# Mutating a nanobody against a secreted actinomycete protein

The target is a secreted protein from Actinomycetes, with the sequence: MRYLSIPFAVLAAGACLSFATPAGATSTPVSAPAAVDGYQVVTLPNANVPNFQRRTVTCPAGKRVIGGGAEAQGNEAILVGSFPTPSGNGWIGLGRQTGNSTVGISVFAICANA

The starting binder is a 126-residue nanobody (VHH): EVQLVESGGGLVQAGDSLRLSCTASGRLPSDYVMAWFRQAPGKEREFVSVILVSRGITDYADSVRGRFSISADSAKNTVYLQMNSLKPEDTAVYYCAVQDFRNPSDKPLQDAMEHWGQGTQVTVSS

Co-folded model of the target and the binder:
């Protein structure tokens, strides 16, 4: 977050009558990213599901997904897939592990107002 | 519409091998999961094996792990189930099924399948 305030350490009694920019103290302002209206991360916490069974997290009403991810937990677990729902309002995750018919899956979506 | 046709079933003896084929026709999704299920008389249909065709990632029911192998030939839109060391307990009608990989269904894999074949009978005698 960018702020316009002067560092609080400017306090000493040093009154500066100069309006010159210090030599070599150039930092070109980088445009701040626009604030993402309604930014919210929603999470489906880890739970065991059958291998290859999907888990889907959905953004609250009025929001769209702008990112997401998933994690597969287990013995030699593979994250089989992680991708947005076709409707664009959620995120899908699925995986499998070796030697067990279930796998731990967690999924999150990054949501914003549409 | 996607259509699935199984073939390769038959009568074999315990210890024999058999290879089932499932050929898909029609418009397949760009990425899809294919699975084998089986149903013995008087029993519920049960999962056998699954493959994510684009990446070759597989899984197997514990009862067949190490004996059965699933593979795909994308050029022929065909998935195979190689069944080795067959047992009388493997006697069933074998069904193949397909799901669009990006379908947002949290249902069990069997209930998430979108298209089913008609099945092929496998009978294993002692």
């Amino acid at each position: 977050m960018r702020y316009l305030s002067i560092p609080f350490a400017v306090l000493a009694a040093g009154a500066c009558l100069s309006f010159a920019t210090p030599a070599g103290a150039t930092s070109t302002p980088v445009s701040a990213p626009a604030a993402v209206d309604g930014y919210q991360v929603v999470t489906l916490p880890n739970a065991n599901v059958p291998n290859f069974q999907r888990r889907t997290v959905t953004c609250p009403a009025g929001k769209r997904v702008i990112g997401g991810g998933a994690e597969a937990q287990g013995n030699e677990a593979i994250l089989v897939g992680s991708f947005p729902t076709p409707s664009g309002n959620g995120w899908i995750g699925l995986g499998r592990q070796t030697g067990n018919s279930t796998v731990g899956i967690s999924v999150f979506a990054i949501c914003a107002n549409a | 519409e996607v259509q699935l046709v199984e073939s390769g079933g038959g009568l074999v003896q315990a210890g024999d091998s058999l290879r089932l084929s499932c050929t898909a026709s029609g418009r397949l999704p760009s990425d899809y999961v294919m699975a084998w299920f089986r149903q013995a008389p008087g029993k519920e249909r049960e999962f056998v094996s699954v493959i994510l065709v684009s990446r070759g990632i597989t899984d197997y029911a514990d009862s067949v792990r190490g004996r059965f192998s699933i593979s795909a030939d994308s050029a022929k839109n065909t998935v195979y189930l190689q069944m080795n060391s067959l047992k009388p307990e493997d006697t069933a009608v074998y069904y193949c099924a397909v799901q669009d990989f990006r379908n947002p269904s949290d249902k069990p894999l069997q209930d998430a399948m979108e298209h089913w074949g008609q099945g092929t009978q496998v009978t294993v005698s002692s």

Residues are numbered sequentially along each chain, without an antibody numbering scheme. All structures and binding effects described here are computed, and none has been tested by experiment.

The site spans target residues Asn51 to Thr56 and Ile78 to Pro86, together with Ile92, Leu94 and Arg96. The binder meets it with two of its complementarity-determining regions, CDR2 and CDR3. CDR2 lies against target Asn51, Phe52 and Val80, while CDR3 follows target Gln53 to Thr56 and reaches Phe83, Pro86 and Ile92. Each step mutates the parent sequence, meaning the best design so far, and is compared with it.

## Step 1: p.Ile57Glu, p.Arg102Gly, p.Ser105Arg and p.Pro108Leu

Carrying these four mutations, the binder is predicted to attach far less firmly. In the parent, Ile57 of CDR2 rests on target Phe52 and Val80, and Arg102 of CDR3 on target Phe83; Ser105 and Pro108 only graze the target. The variant has no reliable modeled position, so its contacts cannot be read. Placing a charge against a nonpolar surface is one plausible cost. The parent is kept.

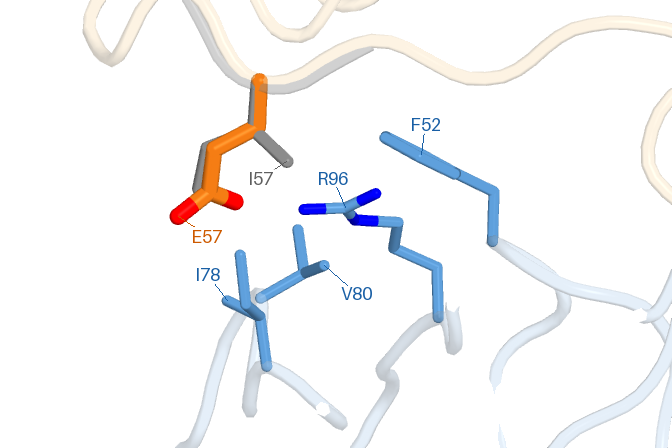
p.Ile57Glu is laid onto the parent's pose near target Phe52, Ile78, Val80 and Arg96, with the old side chain gray, the new one orange and target residues blue. These views use one predicted model apiece and draw its polar contacts as dashes; some don't hold up in repeat predictions, and the text doesn't count them.

## Step 2: p.Asp100Trp

With p.Asp100Trp, the binder is about unchanged in predicted binding relative to the parent. Both the small acid and the large aromatic ring at this CDR3 position merely brush target Arg54. The added bulk apparently finds nothing to fill, and Asp100 stays.

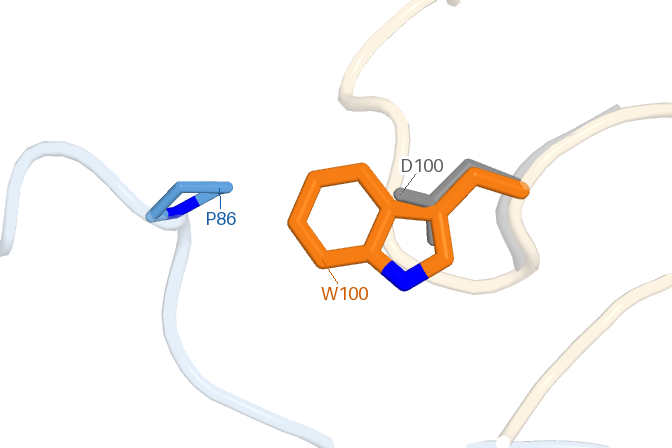
p.Asp100Trp is shown with target Pro86.

## Step 3: p.Arg102Gly

Introduced alone, p.Arg102Gly is a predicted setback for binding. Arginine lies against target Phe83, as suits a long, flat-tipped side chain beside an aromatic ring, whereas glycine makes no lasting contact. Binder Ile57 gains target Ile78, but binder Asp106 loses its packing with target Arg55 and its hydrogen bonds to target Thr56. Glycine may therefore loosen the loop as well as remove a contact. Arg102 is retained.

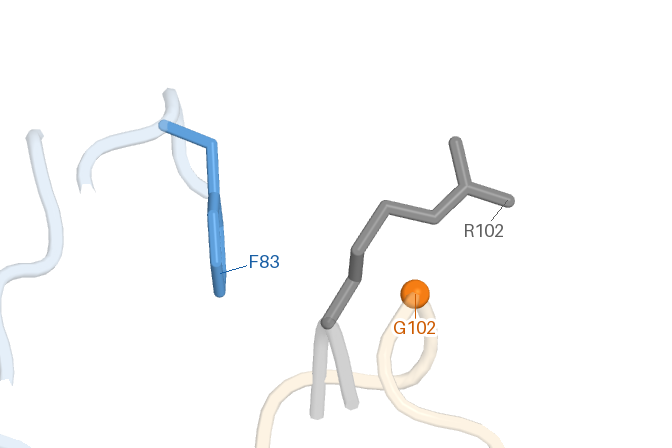
p.Arg102Gly is shown with target Phe83.

## Step 4: p.Val50Met, p.Arg55Asp, p.Ile57Phe and p.Lys107Tyr

Due to these mutations, the modeled interaction is severely undermined. The parent's Val50 and Ile57 both touch target Phe52, its Arg55 hydrogen-bonds to the backbone of target Val80, and its Lys107 skims target Gln53. No dependable pose emerges for the variant. Aspartate cannot donate arginine's hydrogen bond, and the larger nonpolar residues may crowd CDR2, but these effects cannot be separated. None of the mutations is adopted.

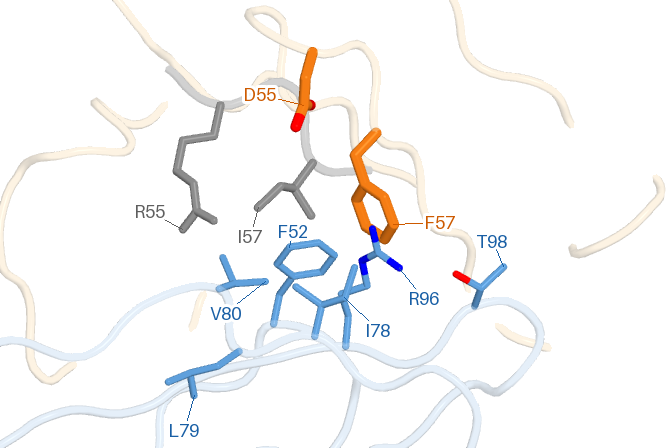
p.Ile57Phe and p.Arg55Asp are shown with target Phe52, Ile78, Leu79, Val80 and Arg96.

## Step 5: p.Lys107Arg

Carrying p.Lys107Arg, the binder is expected to attach with about equal firmness. The exchange preserves a positive charge in CDR3, and either residue has only marginal contact with target Gln53. The parent sequence stands.

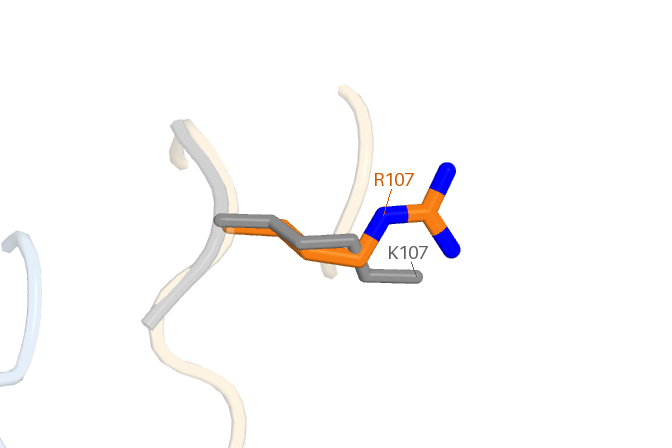
p.Lys107Arg is shown, with no target residue close enough to be drawn.

## Step 6: p.Ile57Ala, p.Gln99Ile and p.Asp106His

With this trio, the binder is greatly impaired in predicted binding. Alanine at 57 only grazes target Phe52 and Arg96, giving up isoleucine's close fit. Histidine at 106 keeps the backbone hydrogen bond to target Gln53 but loses aspartate's packing with target Arg55 and Thr56 and its hydrogen bonds to Thr56. Position 99 remains peripheral, and binder Pro104 gains a backbone bond to target Thr56. Both loops thus lose contacts, and either loss could contribute. The variant is set aside.

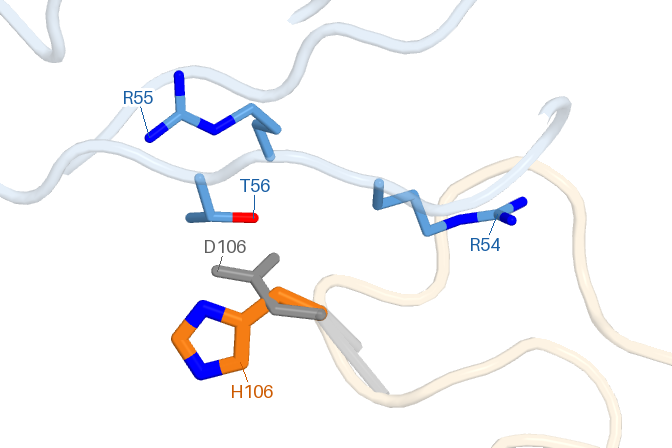
p.Asp106His is shown with target Arg54, Arg55 and Thr56.

## Step 7: p.Leu52Ala

Introduced into CDR2, p.Leu52Ala is a predicted improvement for binding. Leucine only brushes target Phe52 and Val80, yet the smaller alanine settles against Phe52. Binder Arg55, Ile57 and Asp106 gain packing with target Val80, Ile78 and Arg54, respectively. In exchange, binder Phe101 loses target Leu94, and Asp106 loses target Arg55 and the bond to the Thr56 backbone. Removing bulk seems to let CDR2 sit closer. This variant becomes the parent sequence.

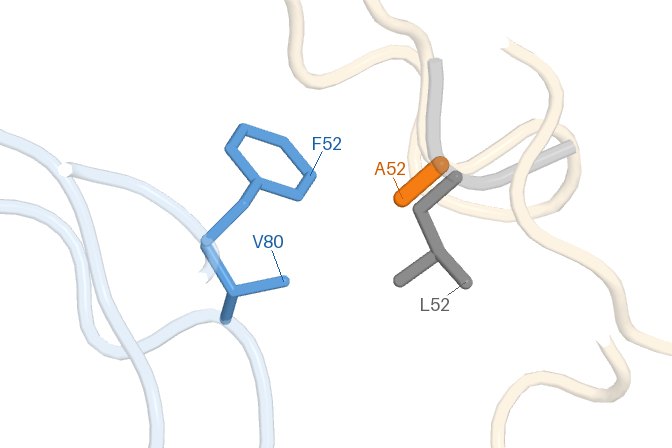
p.Leu52Ala is shown with target Phe52 and Val80.

## Step 8: p.Lys107Ser

Under p.Lys107Ser, the modeled interaction is essentially undisturbed. Serine skims target Gln53 just as lysine does, suggesting that neither length nor positive charge is needed here. The parent keeps Lys107.

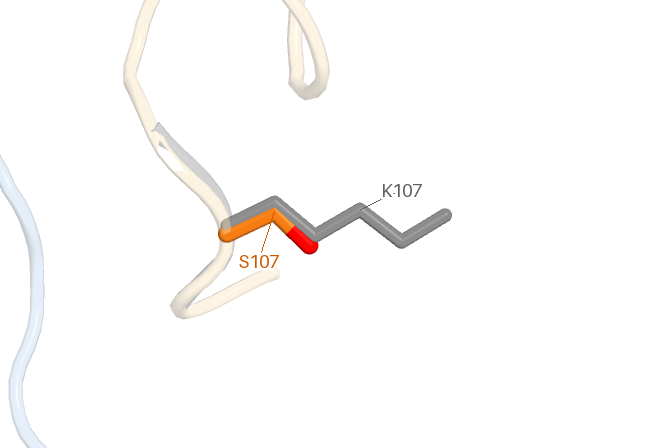
p.Lys107Ser is shown, with no target residue near enough to appear.

## Step 9: p.Asp31Asn, p.Phe101Val, p.Ser105Asn and p.Lys107Ser

Carrying these four mutations, the binder is predicted to attach more firmly. Phe101 contacts target Val80, Gly81 and Phe83 and bonds through its backbone to target Arg54; valine loses that bond and instead nestles against Arg54, Phe83 and Leu94. Asn105 forms a backbone hydrogen bond to target Arg54, which serine only grazes. Asn31 in CDR1 comes lightly against target Phe83, and position 107 stays marginal.

Elsewhere, binder Asp100 gains a backbone bond to target Arg54, binder Arg55 bonds to the target Leu79 backbone, and binder Val33 meets target Phe52. Binder Ala52, Arg55 and Pro104 lose some packing. CDR3 may now fit better around target Arg54, although no single mutation can be credited. All four are carried forward.

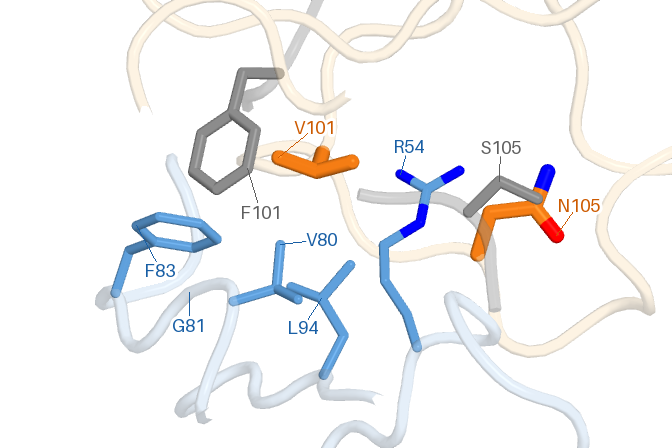
p.Phe101Val and p.Ser105Asn are shown with target Arg54, Val80, Gly81, Phe83 and Leu94.

## Step 10: p.Val50Ile, p.Arg55Leu and p.Asp106Tyr

With these mutations, the binder is heavily impaired in predicted binding relative to the parent. Isoleucine at 50 preserves the contact with target Phe52, but leucine at 55 cannot reproduce arginine's hydrogen bonds to the backbone of target Leu79 and Val80. Tyrosine at 106 still leans on target Arg54 and Arg55 but loses the bonds to target Gln53 and Thr56. New contacts from binder Pro104 and Leu109 apparently do not make up for the missing polar links. The parent is unchanged.

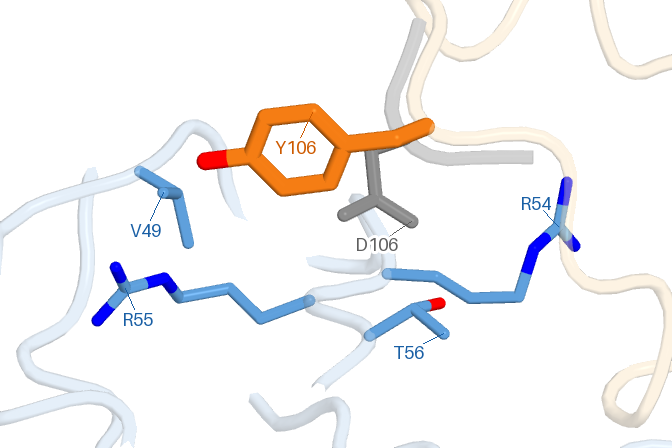
p.Asp106Tyr is shown with target Val49, Arg54, Arg55 and Thr56.

## Step 11: p.Ser107Lys

Introduced into this binder, p.Ser107Lys is a roughly neutral change for predicted binding. The restored lysine makes the same faint contact with target Gln53, which suggests that serine contributes little to the gain in step 9. Ser107 remains.

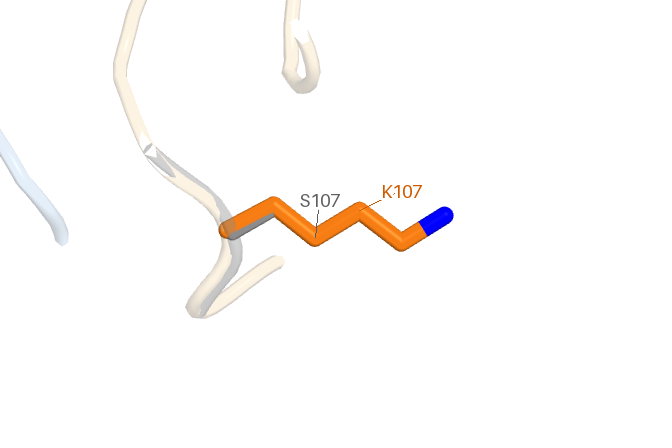
p.Ser107Lys is shown, with no target residue within drawing range.

## Step 12: p.Ile57Ala, p.Asp106Phe and p.Pro108Asp

Due to these mutations, the predicted interaction is badly undermined. The parent's Ile57 now contacts target Ile78, Val80 and Arg96, its Asp106 engages target Gln53 through Thr56, and its Pro108 brushes Gln53. The variant cannot be placed with confidence. Alanine offers less nonpolar surface, phenylalanine has no hydrogen-bonding side chain, and losing proline may relax the loop. All three mutations are discarded.

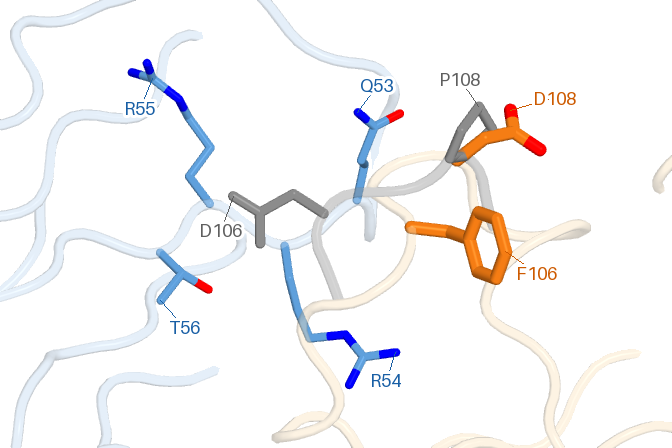
p.Asp106Phe and p.Pro108Asp are laid onto the parent's pose beside target Gln53, Arg54, Arg55 and Thr56.

## Step 13: p.Gln99Val, p.Gln110Leu and p.Glu114Asp

Carrying these CDR3 mutations, the binder is expected to attach more firmly. Valine at 99 gives up glutamine's hydrogen bond to target Arg54, while positions 110 and 114 have no persistent target contact before or after. Binder Ala112, however, gains a backbone hydrogen bond to target Arg54. The mutated residues' own contacts do not explain the gain, which may come from a change in loop shape. The three together pass into the parent sequence.

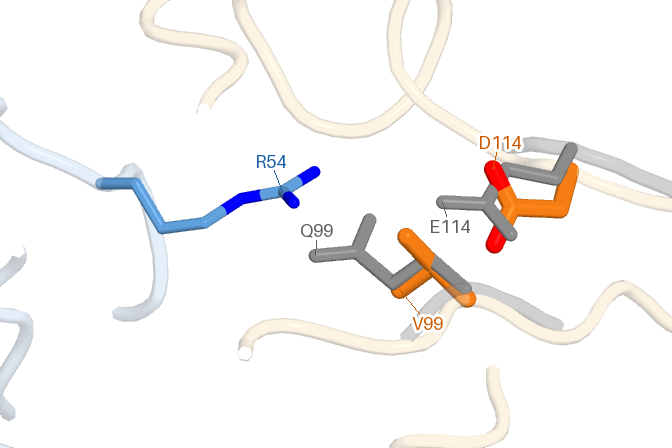
p.Gln99Val and p.Glu114Asp are shown with target Arg54.

## Step 14: p.Ala52Leu, p.Val101Leu and p.Asn105Ser

With these mutations, the binder is strongly impaired in modeled binding. Leucine at 52 presses on target Val80, which alanine only grazes. Leucine at 101 keeps valine's partners and adds a backbone bond to target Arg54, whereas serine at 105 loses its bond to that residue. Binder Pro108 gains target Gln53, but binder Asp106 and Ala112 lose contacts with target Arg54, and Pro104 leaves target Ile92. The larger residues may displace the loops, in keeping with step 7 for position 52. The parent is retained.

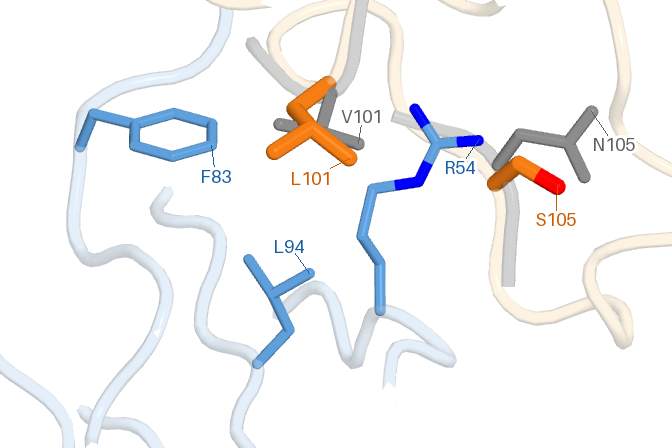
p.Val101Leu and p.Asn105Ser are shown with target Arg54, Phe83 and Leu94.

## Step 15: p.Asp106Thr

Introduced alone, p.Asp106Thr is a large predicted setback for binding. Threonine preserves the backbone bond to target Gln53 and still touches target Arg54 and Thr56. It loses the packing with target Arg55 and the hydrogen bonds to both the side chain and backbone of Thr56. Binder Val101 also loses target Arg54, and Pro104 shifts from target Thr56 and Thr85 toward Pro86.

This step isolates position 106. Aspartate's carboxylate can accept hydrogen bonds at a short, defined reach, and its charge suits the neighboring target arginines; a small hydroxyl group appears to be no substitute. Asp106 stays.

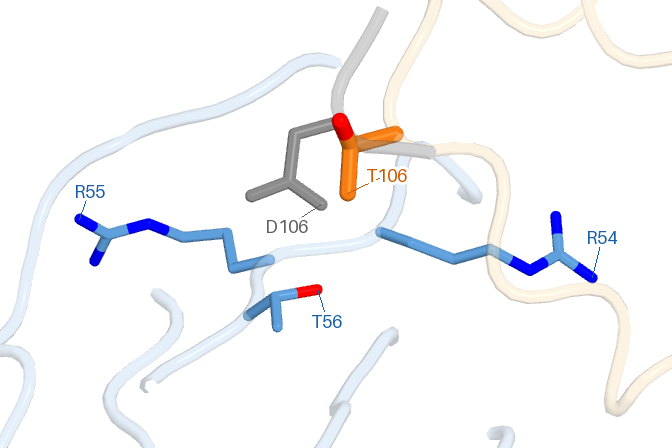
p.Asp106Thr is shown with target Arg54, Arg55 and Thr56.

## Step 16: p.Ser107Asn

Due to p.Ser107Asn, the computed interaction is undermined. Asparagine skims target Gln53 like serine, lysine and arginine, so the contacts leave the loss unexplained. The parent keeps serine.

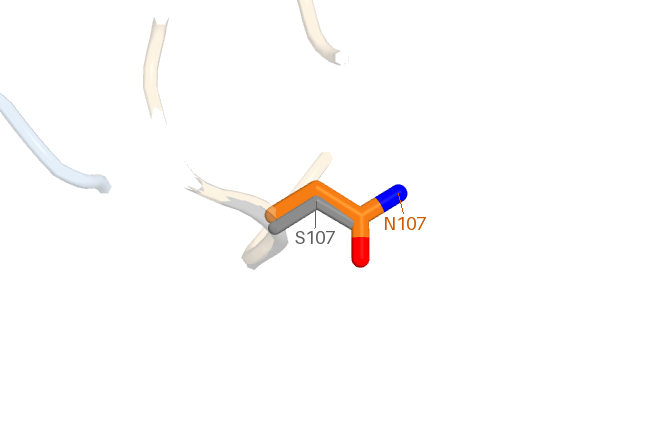
p.Ser107Asn is shown, with no target residue close enough to be included.

## Step 17: p.Ile51Thr, p.Ala52Pro, p.Pro104Asn and p.Asp106Glu

Carrying these mutations, the binder is predicted to attach much less firmly. In the parent, Ile51 and Ala52 lightly touch target Phe52, Pro104 fits against target Thr56, Thr85 and Ile92, and Asp106 bonds to Thr56. The variant's position is too uncertain to assign contacts. Glutamate preserves the charge but may overreach, while adding one proline and removing another could distort both loops. Nothing is carried forward.

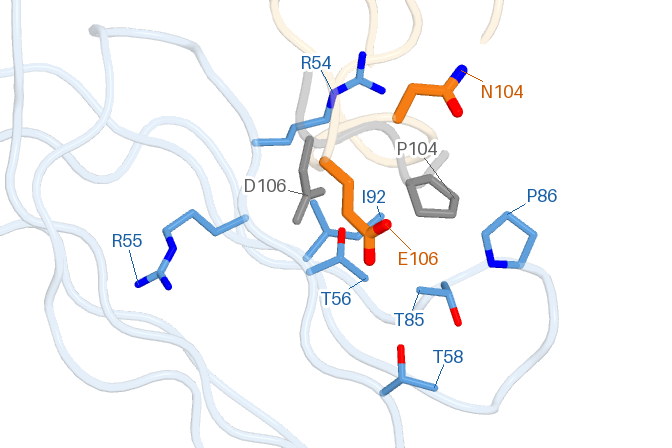
p.Asp106Glu and p.Pro104Asn are laid onto the parent's pose near target Arg54, Arg55, Thr56, Thr85, Pro86 and Ile92.

## Step 18: p.Asp106Asn, p.Ser107Leu and p.Leu109Phe

With these mutations, the binder is greatly impaired in predicted binding, and no trustworthy pose results. Asparagine keeps the size of Asp106 but removes its charge beside target Arg54 and Arg55. Leucine enlarges the peripheral position 107, and phenylalanine may crowd target Phe52, on which the parent's Leu109 rests. Their separate effects are unknown, and the parent stands.

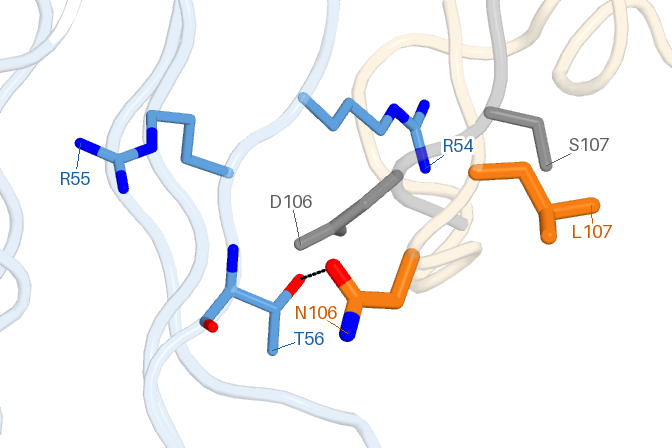
p.Asp106Asn and p.Ser107Leu are shown with target Arg54, Arg55 and Thr56.

## Step 19: p.Asn103Trp, p.Asp106Gln and p.Ala112Ile

Introduced together, these mutations are a major predicted setback for binding. The parent's Asn103 and Ala112 both bond to target Arg54 through their backbones, and bulkier side chains might disturb that geometry. Glutamine is also longer than Asp106 and uncharged. These remain inferences, because the variant finds no convincing position on the target. The parent is kept.

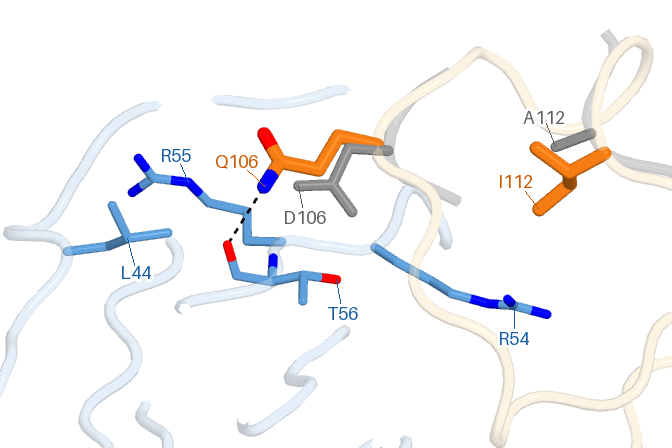
p.Asp106Gln and p.Ala112Ile are shown with target Leu44, Arg54, Arg55 and Thr56.

## The resulting design

The best design overall is the one from step 13: EVQLVESGGGLVQAGDSLRLSCTASGRLPSNYVMAWFRQAPGKEREFVSVIAVSRGITDYADSVRGRFSISADSAKNTVYLQMNSLKPEDTAVYYCAVVDVRNPNDSPLLDAMDHWGQGTQVTVSS

It carries p.Asp31Asn, p.Leu52Ala, p.Gln99Val, p.Phe101Val, p.Ser105Asn, p.Lys107Ser, p.Gln110Leu and p.Glu114Asp. It is predicted to bind far better than the starting nanobody, and its interface is modeled with confidence.

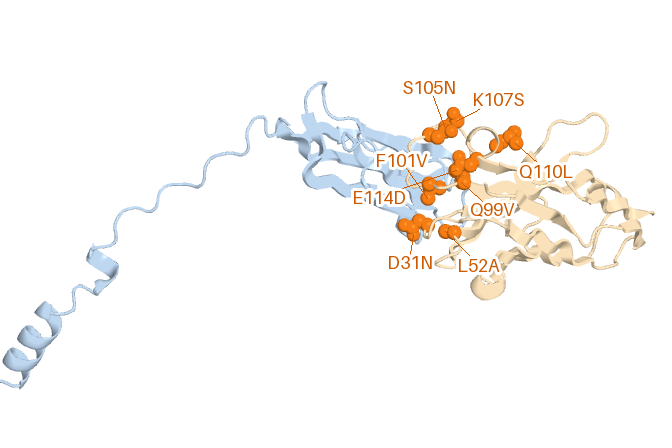
The whole final complex is shown with the target pale blue, the binder pale orange and the side chains that differ from the start as orange spheres.

## What the target wants from a binder

The predictions favor a CDR3 whose backbone gathers around target Arg54, with hydrogen bonds from binder positions 100, 103, 105 and 112. Beside these, the clearest side-chain preference is aspartate at 106, bonded to target Thr56. Every variant that replaces it fares far worse in the models, though only threonine is tested alone. The favored loop also presents a compact Val101 to target Phe83 and Leu94, Arg102 to target Phe83, and Pro104 to target Thr56, Thr85 and Ile92.

On the other side of the site, the models favor nonpolar binder residues Val33, Val50, Ile57 and Leu109 around target Phe52, with a small alanine at binder position 52. Binder Arg55 supplies a hydrogen bond to the target Val80 backbone, and binder Thr58 and Asp59 bond to target Arg96 and Asn51, respectively.

The predictions argue against leucine at binder position 52, glycine at 102, replacement of Asp106, and asparagine at 107, where serine, lysine and arginine are tolerated. Replacing binder Arg55 or Ile57 also looks unfavorable, although that evidence comes only from combined mutations.